The target is a MoaD/ThiS family protein.

Target sequence: MPVTVRIPAPLRKVTNDKDRVEVDAENLADMVQAMEEQYPGIKERLLDEAGELRHFVNIYVNGEDVQFLDGLETAISESDEVSIVPAVAGGLN

Starting binder sequence: SPELARRERELREEAAELLREILEKGVSEGELKELLAQIRERMYEIFIVQLLKKGVSEADAEKYGKEFRDWIAELDNKNMVEQAKEVFGQ

Modelled complex:
Amino acid sequence: MPVTVRIPAPLRKVTNDKDRVEVDAENLADMVQAMEEQYPGIKERLLDEAGELRHFVNIYVNGEDVQFLDGLETAISESDEVSIVPAVAGGLN
Amino acid sequence: SPELARRERELREEAAELLREILEKGVSEGELKELLAQIRERMYEIFIVQLLKKGVSEADAEKYGKEFRDWIAELDNKNMVEQAKEVFGQ
């Protein structure tokens, strides 16, 4: 069963204006790769050349910022809601 | 730093006002482009302030800020308005 990923405005040109996409993945690194296979160019907007999440891109799994979990190794499943949120957006904790 | 927190609030208020102008009136294409450029600038400055509040050095904040500015500069007007609504809207 696929994972649903909410897509922010800065990425929608790459996803053909979809505000959410579905991919099969077991962690966030696999998610990014699966998204790249469906939407070429999206990996470059999410990850830097070293393969790390860009400093202006945040990912939330069920509302929890993955920088406080396992980062790109954070596990996900079909029941999880994943949101990609650019910097400056959202409230601060 | 109370000064950084105040600066961020001021920038967010300015950007929200610019967005309100876009949403409450019909603006020309030239006016939209100019207002969005001003919103992009505030987003860039807010990102810098957020990095500084987290303890990122000024040099690294400038480096990451330039990358962010380039990243948001690629948004067309439609997606930039949507981004502004997500960041500064209600």

All structures and effects described here come from computation, not from experimental measurement.

## Variant 1: position 67

What does p.Glu67Ile do in the binder's third helix? It is predicted to destabilize the complex greatly relative to the starting design, which remains the reference. Glu67 lies against target Phe56, but the variant cannot be placed reliably on the target, so its contacts are unknown. Isoleucine branches close to the backbone and may fit this helical site poorly.

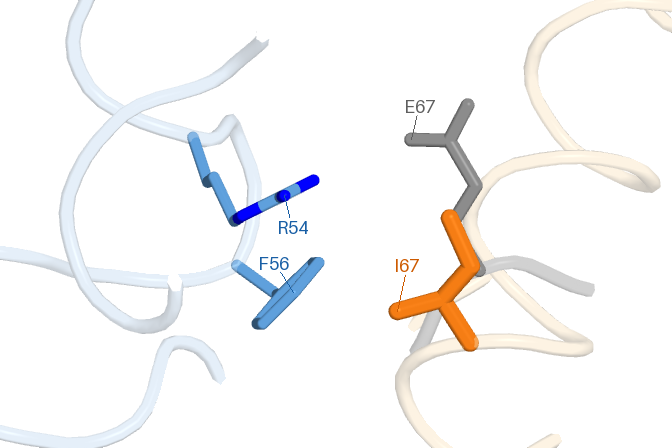
The p.Glu67Ile change is shown with the old side chain in gray, the new one in orange, and target Arg54 and Phe56 in blue. Each close-up shows one of several predicted models, with close polar atoms joined by dashes; the description keeps to bonds found in a majority of the models.

## Variant 2: positions 64 and 86

How do p.Tyr64Ser and p.Glu86Lys fare together? They are predicted to weaken binding sharply, and no dependable binding arrangement emerges. In the reference, binder Tyr64 in helix 3 rests on and hydrogen-bonds to target His55, while binder Glu86 in helix 4 forms a salt bridge with target Arg12. Lost aromatic surface, charge repulsion or both could be responsible.

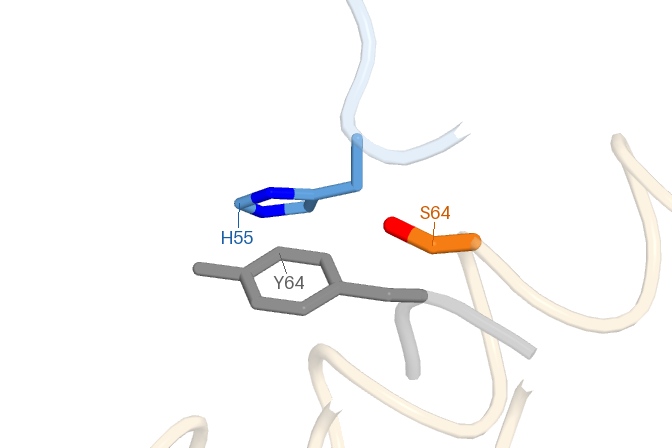
The p.Tyr64Ser change appears beside target His55.

## Variant 3: position 68

What follows from p.Phe68Glu in helix 3? A large destabilization of the complex is predicted. Phe68 touches target Phe56 and Val88, whereas glutamate reaches only Phe56. Binder Trp71 also loses its hydrogen bonds and packing with target Arg45. A charged group is probably costly to bury against this nonpolar patch.

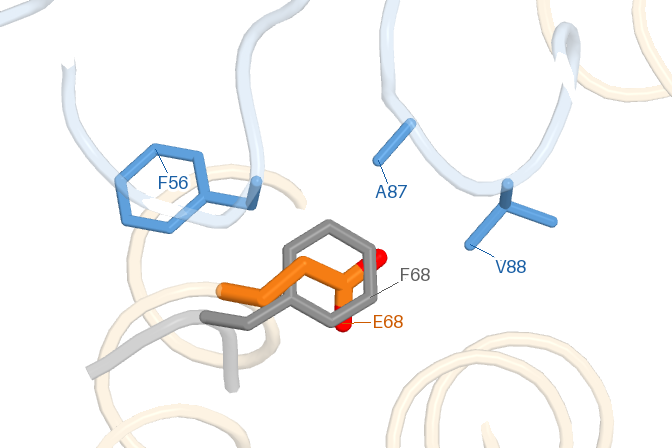
Target Phe56, Ala87 and Val88 are drawn around p.Phe68Glu.

## Variant 4: position 87

How does p.Val87Thr in helix 4 affect the complex? It is predicted to stabilize it, and this variant becomes the reference. Threonine resembles valine in shape, with a hydroxyl replacing one methyl group. Both sit against target Val88 and Ala89, so the contacts do not explain the gain.

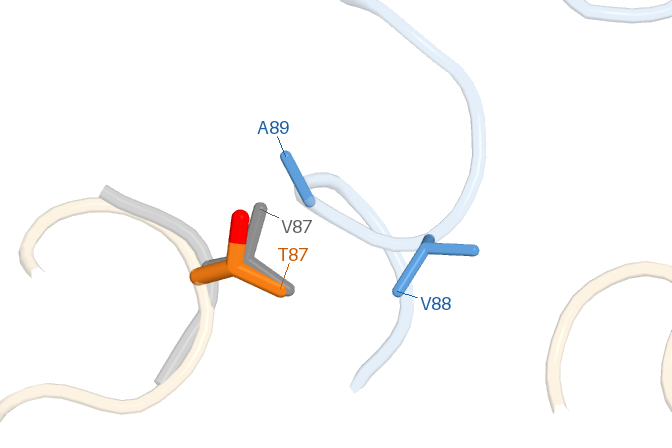
The p.Val87Thr change is shown with target Val88 and Ala89.

## Variant 5: position 46

What happens with p.Ile46Thr in helix 2? Binding is predicted to weaken, so Ile46 stays. Either side chain meets target Val88, but the variant loses a backbone hydrogen bond between binder Trp71 and target Arg45. The smaller, more polar threonine may cover the target's valine less well.

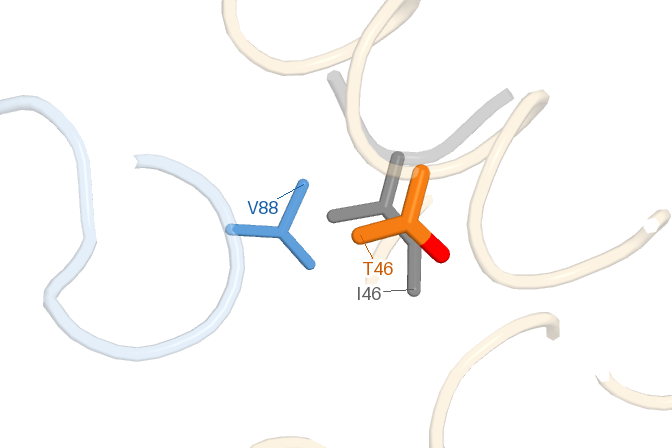
The p.Ile46Thr change appears next to target Val88.

## Variant 6: positions 54 and 68

What is the effect of combining p.Lys54Tyr and p.Phe68Trp? The pair is predicted to destabilize the complex severely, leaving no trustworthy model of its contacts. In the reference, binder Lys54 in helix 2 only grazes target Gln67, while Phe68 fits against target Phe56 and Val88. Tryptophan may be too bulky there, although the tyrosine could also contribute.

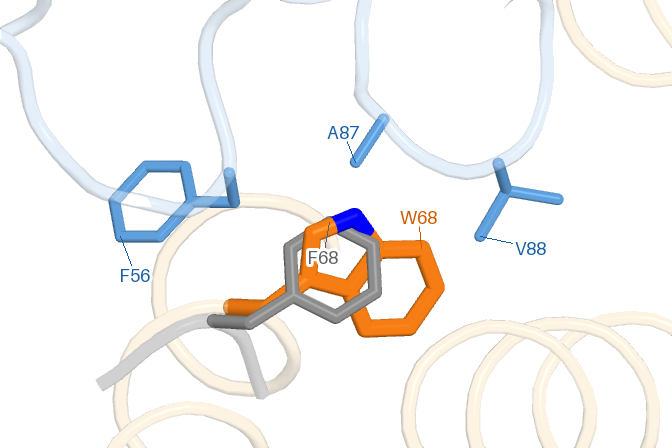
The p.Phe68Trp change is drawn with target Phe56, Ala87 and Val88.

## Variant 7: positions 12 and 74

How does the binder respond to p.Arg12Lys with p.Glu74Trp? These changes are predicted to weaken binding, and neither is kept. Binder Arg12 in helix 1 hydrogen-bonds to the backbone of target Val88, whereas lysine makes no lasting contact. In helix 3, Glu74 only brushes target Arg45 in this reference, while tryptophan lies against target Lys13, Val14 and Arg45 and makes a backbone hydrogen bond with Lys13. The added contacts may fail to offset the lost arginine bond, but the two effects cannot be separated.

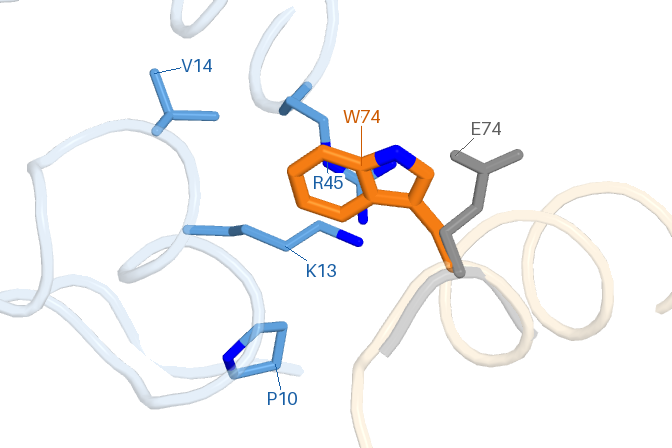
Target Pro10, Lys13, Val14 and Arg45 are shown around p.Glu74Trp.

## Variant 8: position 72

What does p.Ile72Leu do in helix 3? It is predicted to strengthen binding and joins the reference. Neither side chain touches the target consistently, but binder Phe68 gains contact with target Ala87. The benefit is probably indirect: leucine generally suits helices better and may adjust how neighboring residues are presented.

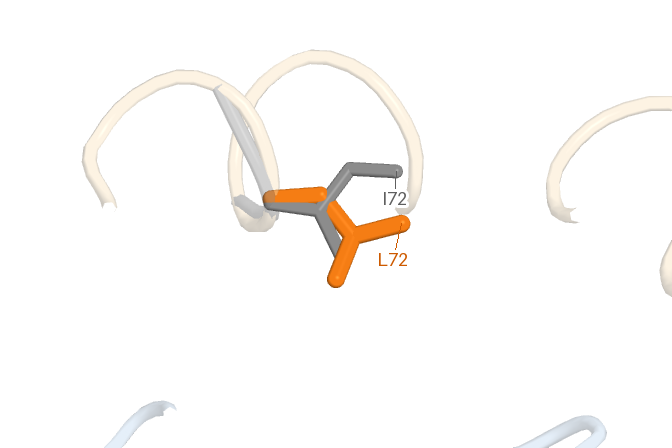
The p.Ile72Leu change is shown with no target residue near enough to draw.

## Variant 9: position 47

How does p.Phe47Leu in helix 2 fare? It is predicted to destabilize the complex and is not retained. Phe47 nestles against target His55, Phe56 and Ala87, while leucine only skims Phe56, Ala87 and Val88. Binder Phe68 also loses contact with target Ala87, as does binder Phe88 with target Val88. A broad aromatic ring seems to fill this site better.

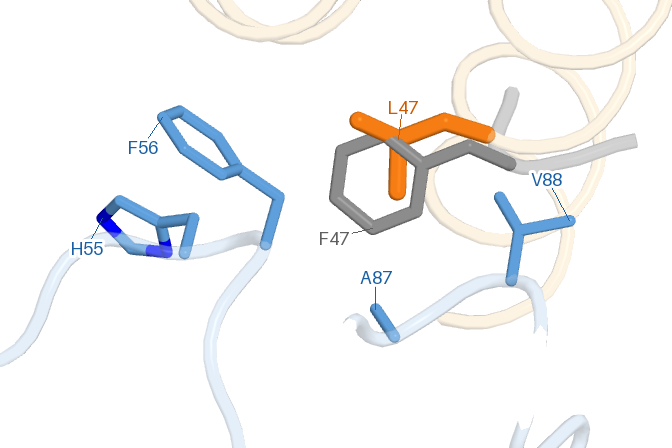
The p.Phe47Leu change appears among target His55, Phe56, Ala87 and Val88.

## Variant 10: position 47

What about p.Phe47Tyr? This change is predicted to stabilize the complex and is carried forward. Tyrosine preserves the ring's contacts with target His55, Phe56 and Ala87 and adds hydrogen bonds to His55 and its backbone. Binder Glu67 also gains a hydrogen bond to that histidine. In this background, the hydroxyl plausibly helps by finding polar partners without sacrificing packing.

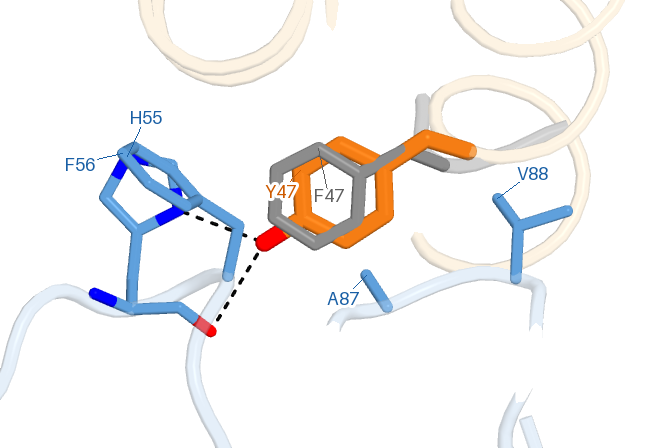
Target His55, Phe56, Ala87 and Val88 are drawn with p.Phe47Tyr.

## Variant 11: positions 50 and 83

What results from p.Gln50Leu together with p.Gln83Phe? The pair is predicted to strengthen binding, and both enter the reference. In helix 2, Gln50 hardly reaches target Val88, whereas leucine settles against target Leu92. In helix 4, Gln83 meets target Pro10, and phenylalanine extends that contact to Pro86 and Val88.

Binder Tyr47 and Leu51 also gain contact with target Leu92, and binder Lys54 hydrogen-bonds to the backbone of target Asn93. In exchange, binder Phe68 leaves target Ala87, and binder Trp71 leaves target Val57 and Pro86. Better coverage of nonpolar surface is a likely explanation, though neither change can be credited alone.

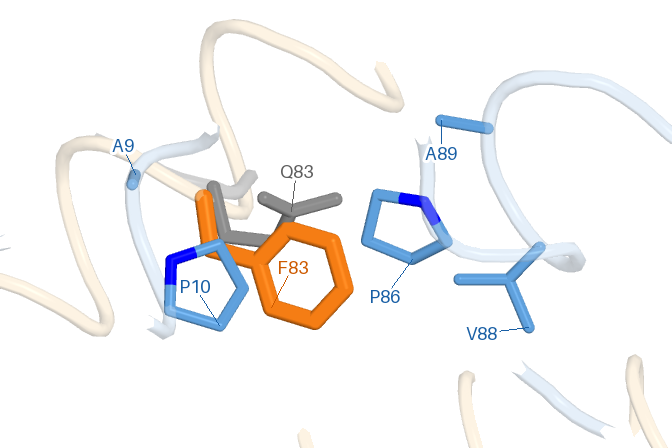
The p.Gln83Phe change is shown with target Ala9, Pro10, Pro86, Val88 and Ala89.

## Variant 12: position 86

How does p.Glu86Val in helix 4 affect binding? It is predicted to weaken it, so glutamate stays. Glu86 touches target Ala9, hydrogen-bonds to its backbone and forms a salt bridge with target Arg12, while valine holds no steady contact. Binder Leu50 and Trp71 gain some packing, but Tyr47 and Leu51 lose target Leu92, and the hydrogen bond to target Asn93 disappears. Glutamate's reach and negative charge appear well matched to this site.

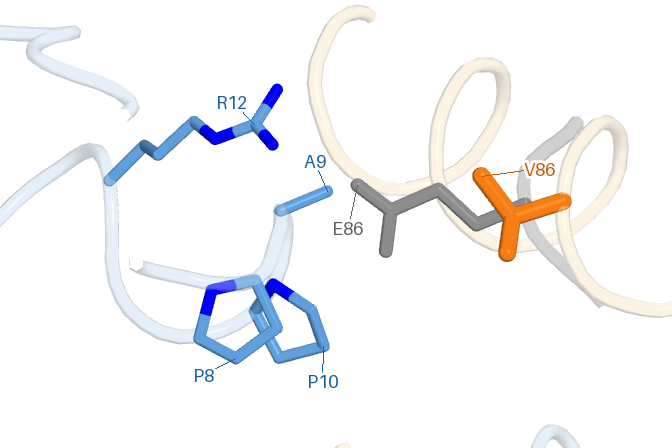
Target Pro8, Ala9, Pro10 and Arg12 appear beside p.Glu86Val.

## Variant 13: positions 68 and 71

What do p.Phe68Leu and p.Trp71Leu do together in helix 3? They are predicted to destabilize the complex greatly. Both leucines touch only target Phe56: position 68 loses target Val88, and position 71 loses target Pro10, Arg45 and Arg54, including the hydrogen bonds with Arg45. Binder Tyr47 and Glu67 each give up a hydrogen bond to target His55 and gain contacts with Phe56, and Glu67 forms a salt bridge with target Arg54. This rearrangement apparently cannot replace the aromatic rings.

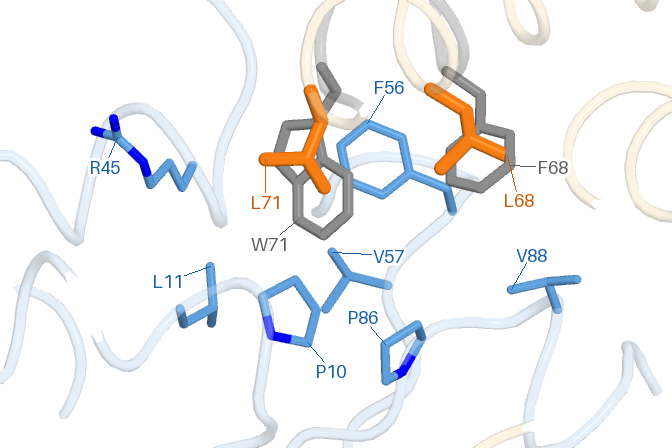
The p.Trp71Leu and p.Phe68Leu changes are drawn with target Pro10, Leu11, Arg45, Phe56, Val57, Pro86 and Val88.

## Variant 14: position 71

What does p.Trp71Val do on its own? Weaker binding is predicted, and Trp71 is retained. Valine keeps contact with target Phe56 but loses Pro10, Arg45 and Arg54, along with the hydrogen bonds to Arg45. It is probably too short to span the site, and it lacks tryptophan's side-chain hydrogen-bond donor.

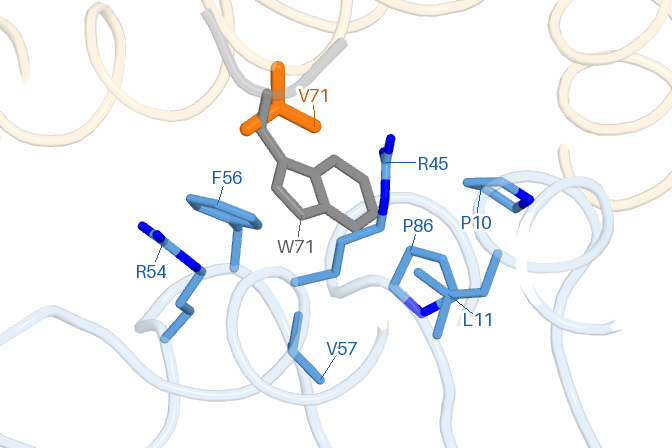
The p.Trp71Val change appears with target Pro10, Leu11, Arg45, Arg54, Phe56, Val57 and Pro86.

## Variant 15: position 47

What happens when p.Tyr47Phe restores the starting residue? Binding is predicted to stay about the same, and the reference keeps tyrosine. Phenylalanine still lies against target His55, Phe56 and Ala87 but does not reach Leu92, and the hydrogen bonds from binder positions 47 and 67 to His55 vanish. The ring therefore seems to be the main requirement, with the hydroxyl perhaps mattering less once binder Leu50 and Phe83 are present.

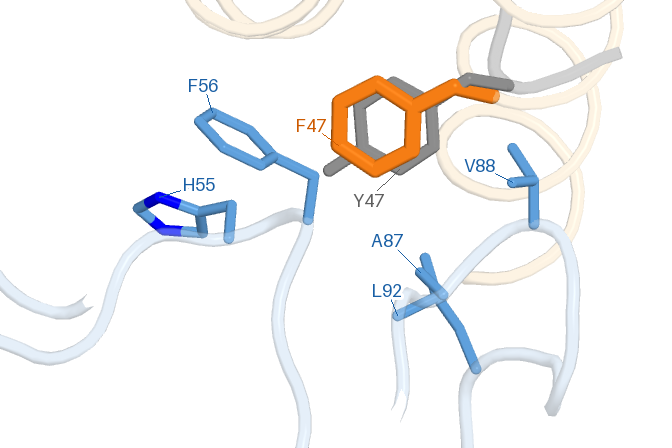
Target His55, Phe56, Ala87, Val88 and Leu92 are shown around p.Tyr47Phe.

## Variant 16: position 67

How does p.Glu67Met in helix 3 fare? The predicted stability of the complex is essentially unchanged, so the reference stands. Methionine trades glutamate's hydrogen bond to target His55 for packing against the same residue. Charge thus appears dispensable here. The result with isoleucine may instead reflect its branched shape, although that change is made in a different background.

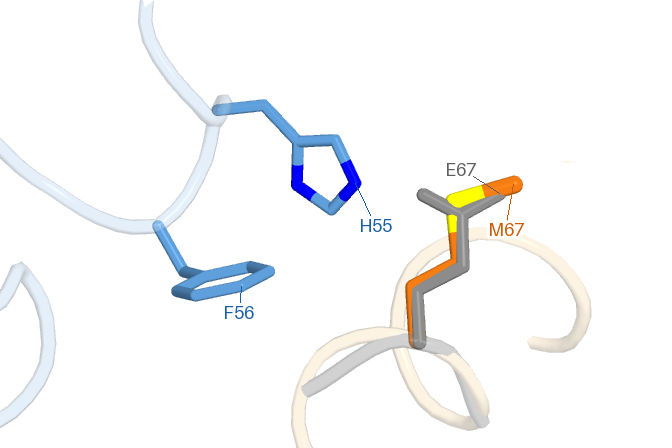
The p.Glu67Met change is drawn beside target His55 and Phe56.

## What the predictions favor

The best design overall is variant 11, which carries p.Phe47Tyr, p.Gln50Leu, p.Ile72Leu, p.Gln83Phe and p.Val87Thr. Together, these changes are predicted to strengthen binding greatly over the start, and the interface is modelled with confidence.

Final binder sequence: SPELARRERELREEAAELLREILEKGVSEGELKELLAQIRERMYEIYIVLLLKKGVSEADAEKYGKEFRDWLAELDNKNMVEFAKETFGQ

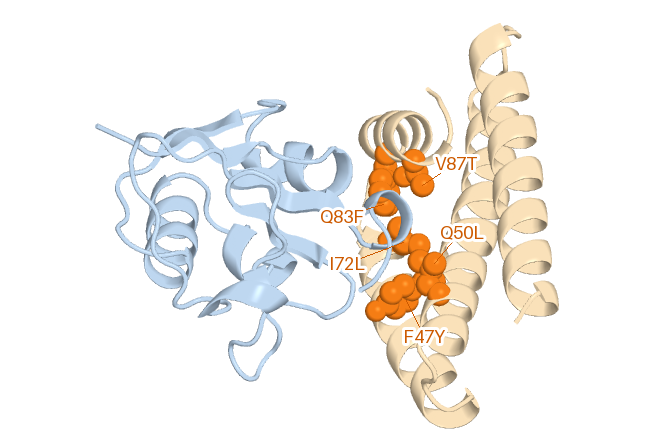
The whole final complex is shown with the target in pale blue, the binder in pale orange and the side chains that differ from the start as orange spheres.

The predictions favor an aromatic core on the binder: tyrosine or phenylalanine at 47 against target His55, Phe56 and Ala87; phenylalanine at 68 against target Phe56 and Val88; and tryptophan at 71 spanning target Pro10, Arg45 and Phe56. Around it, they favor isoleucine at 46 and the pairing of Leu50 with Phe83, which cover nonpolar surface at target Pro10, Pro86, Val88 and Leu92. Binder Leu72 and Thr87 help for less clear reasons.

Among polar contacts, the predictions support keeping binder Glu86 opposite target Arg12. Binder Arg12 and Tyr64 may also matter, though each is changed only as part of a pair. Position 67 accepts glutamate or methionine, both long and flexible.

The single changes they disfavor are leucine at 47, valine at 71, a negative charge at 68, isoleucine at 67, threonine at 46 and valine at 86. Leucine or tryptophan at 68, leucine at 71 and lysine at 86 also look risky, on the less direct evidence of paired changes.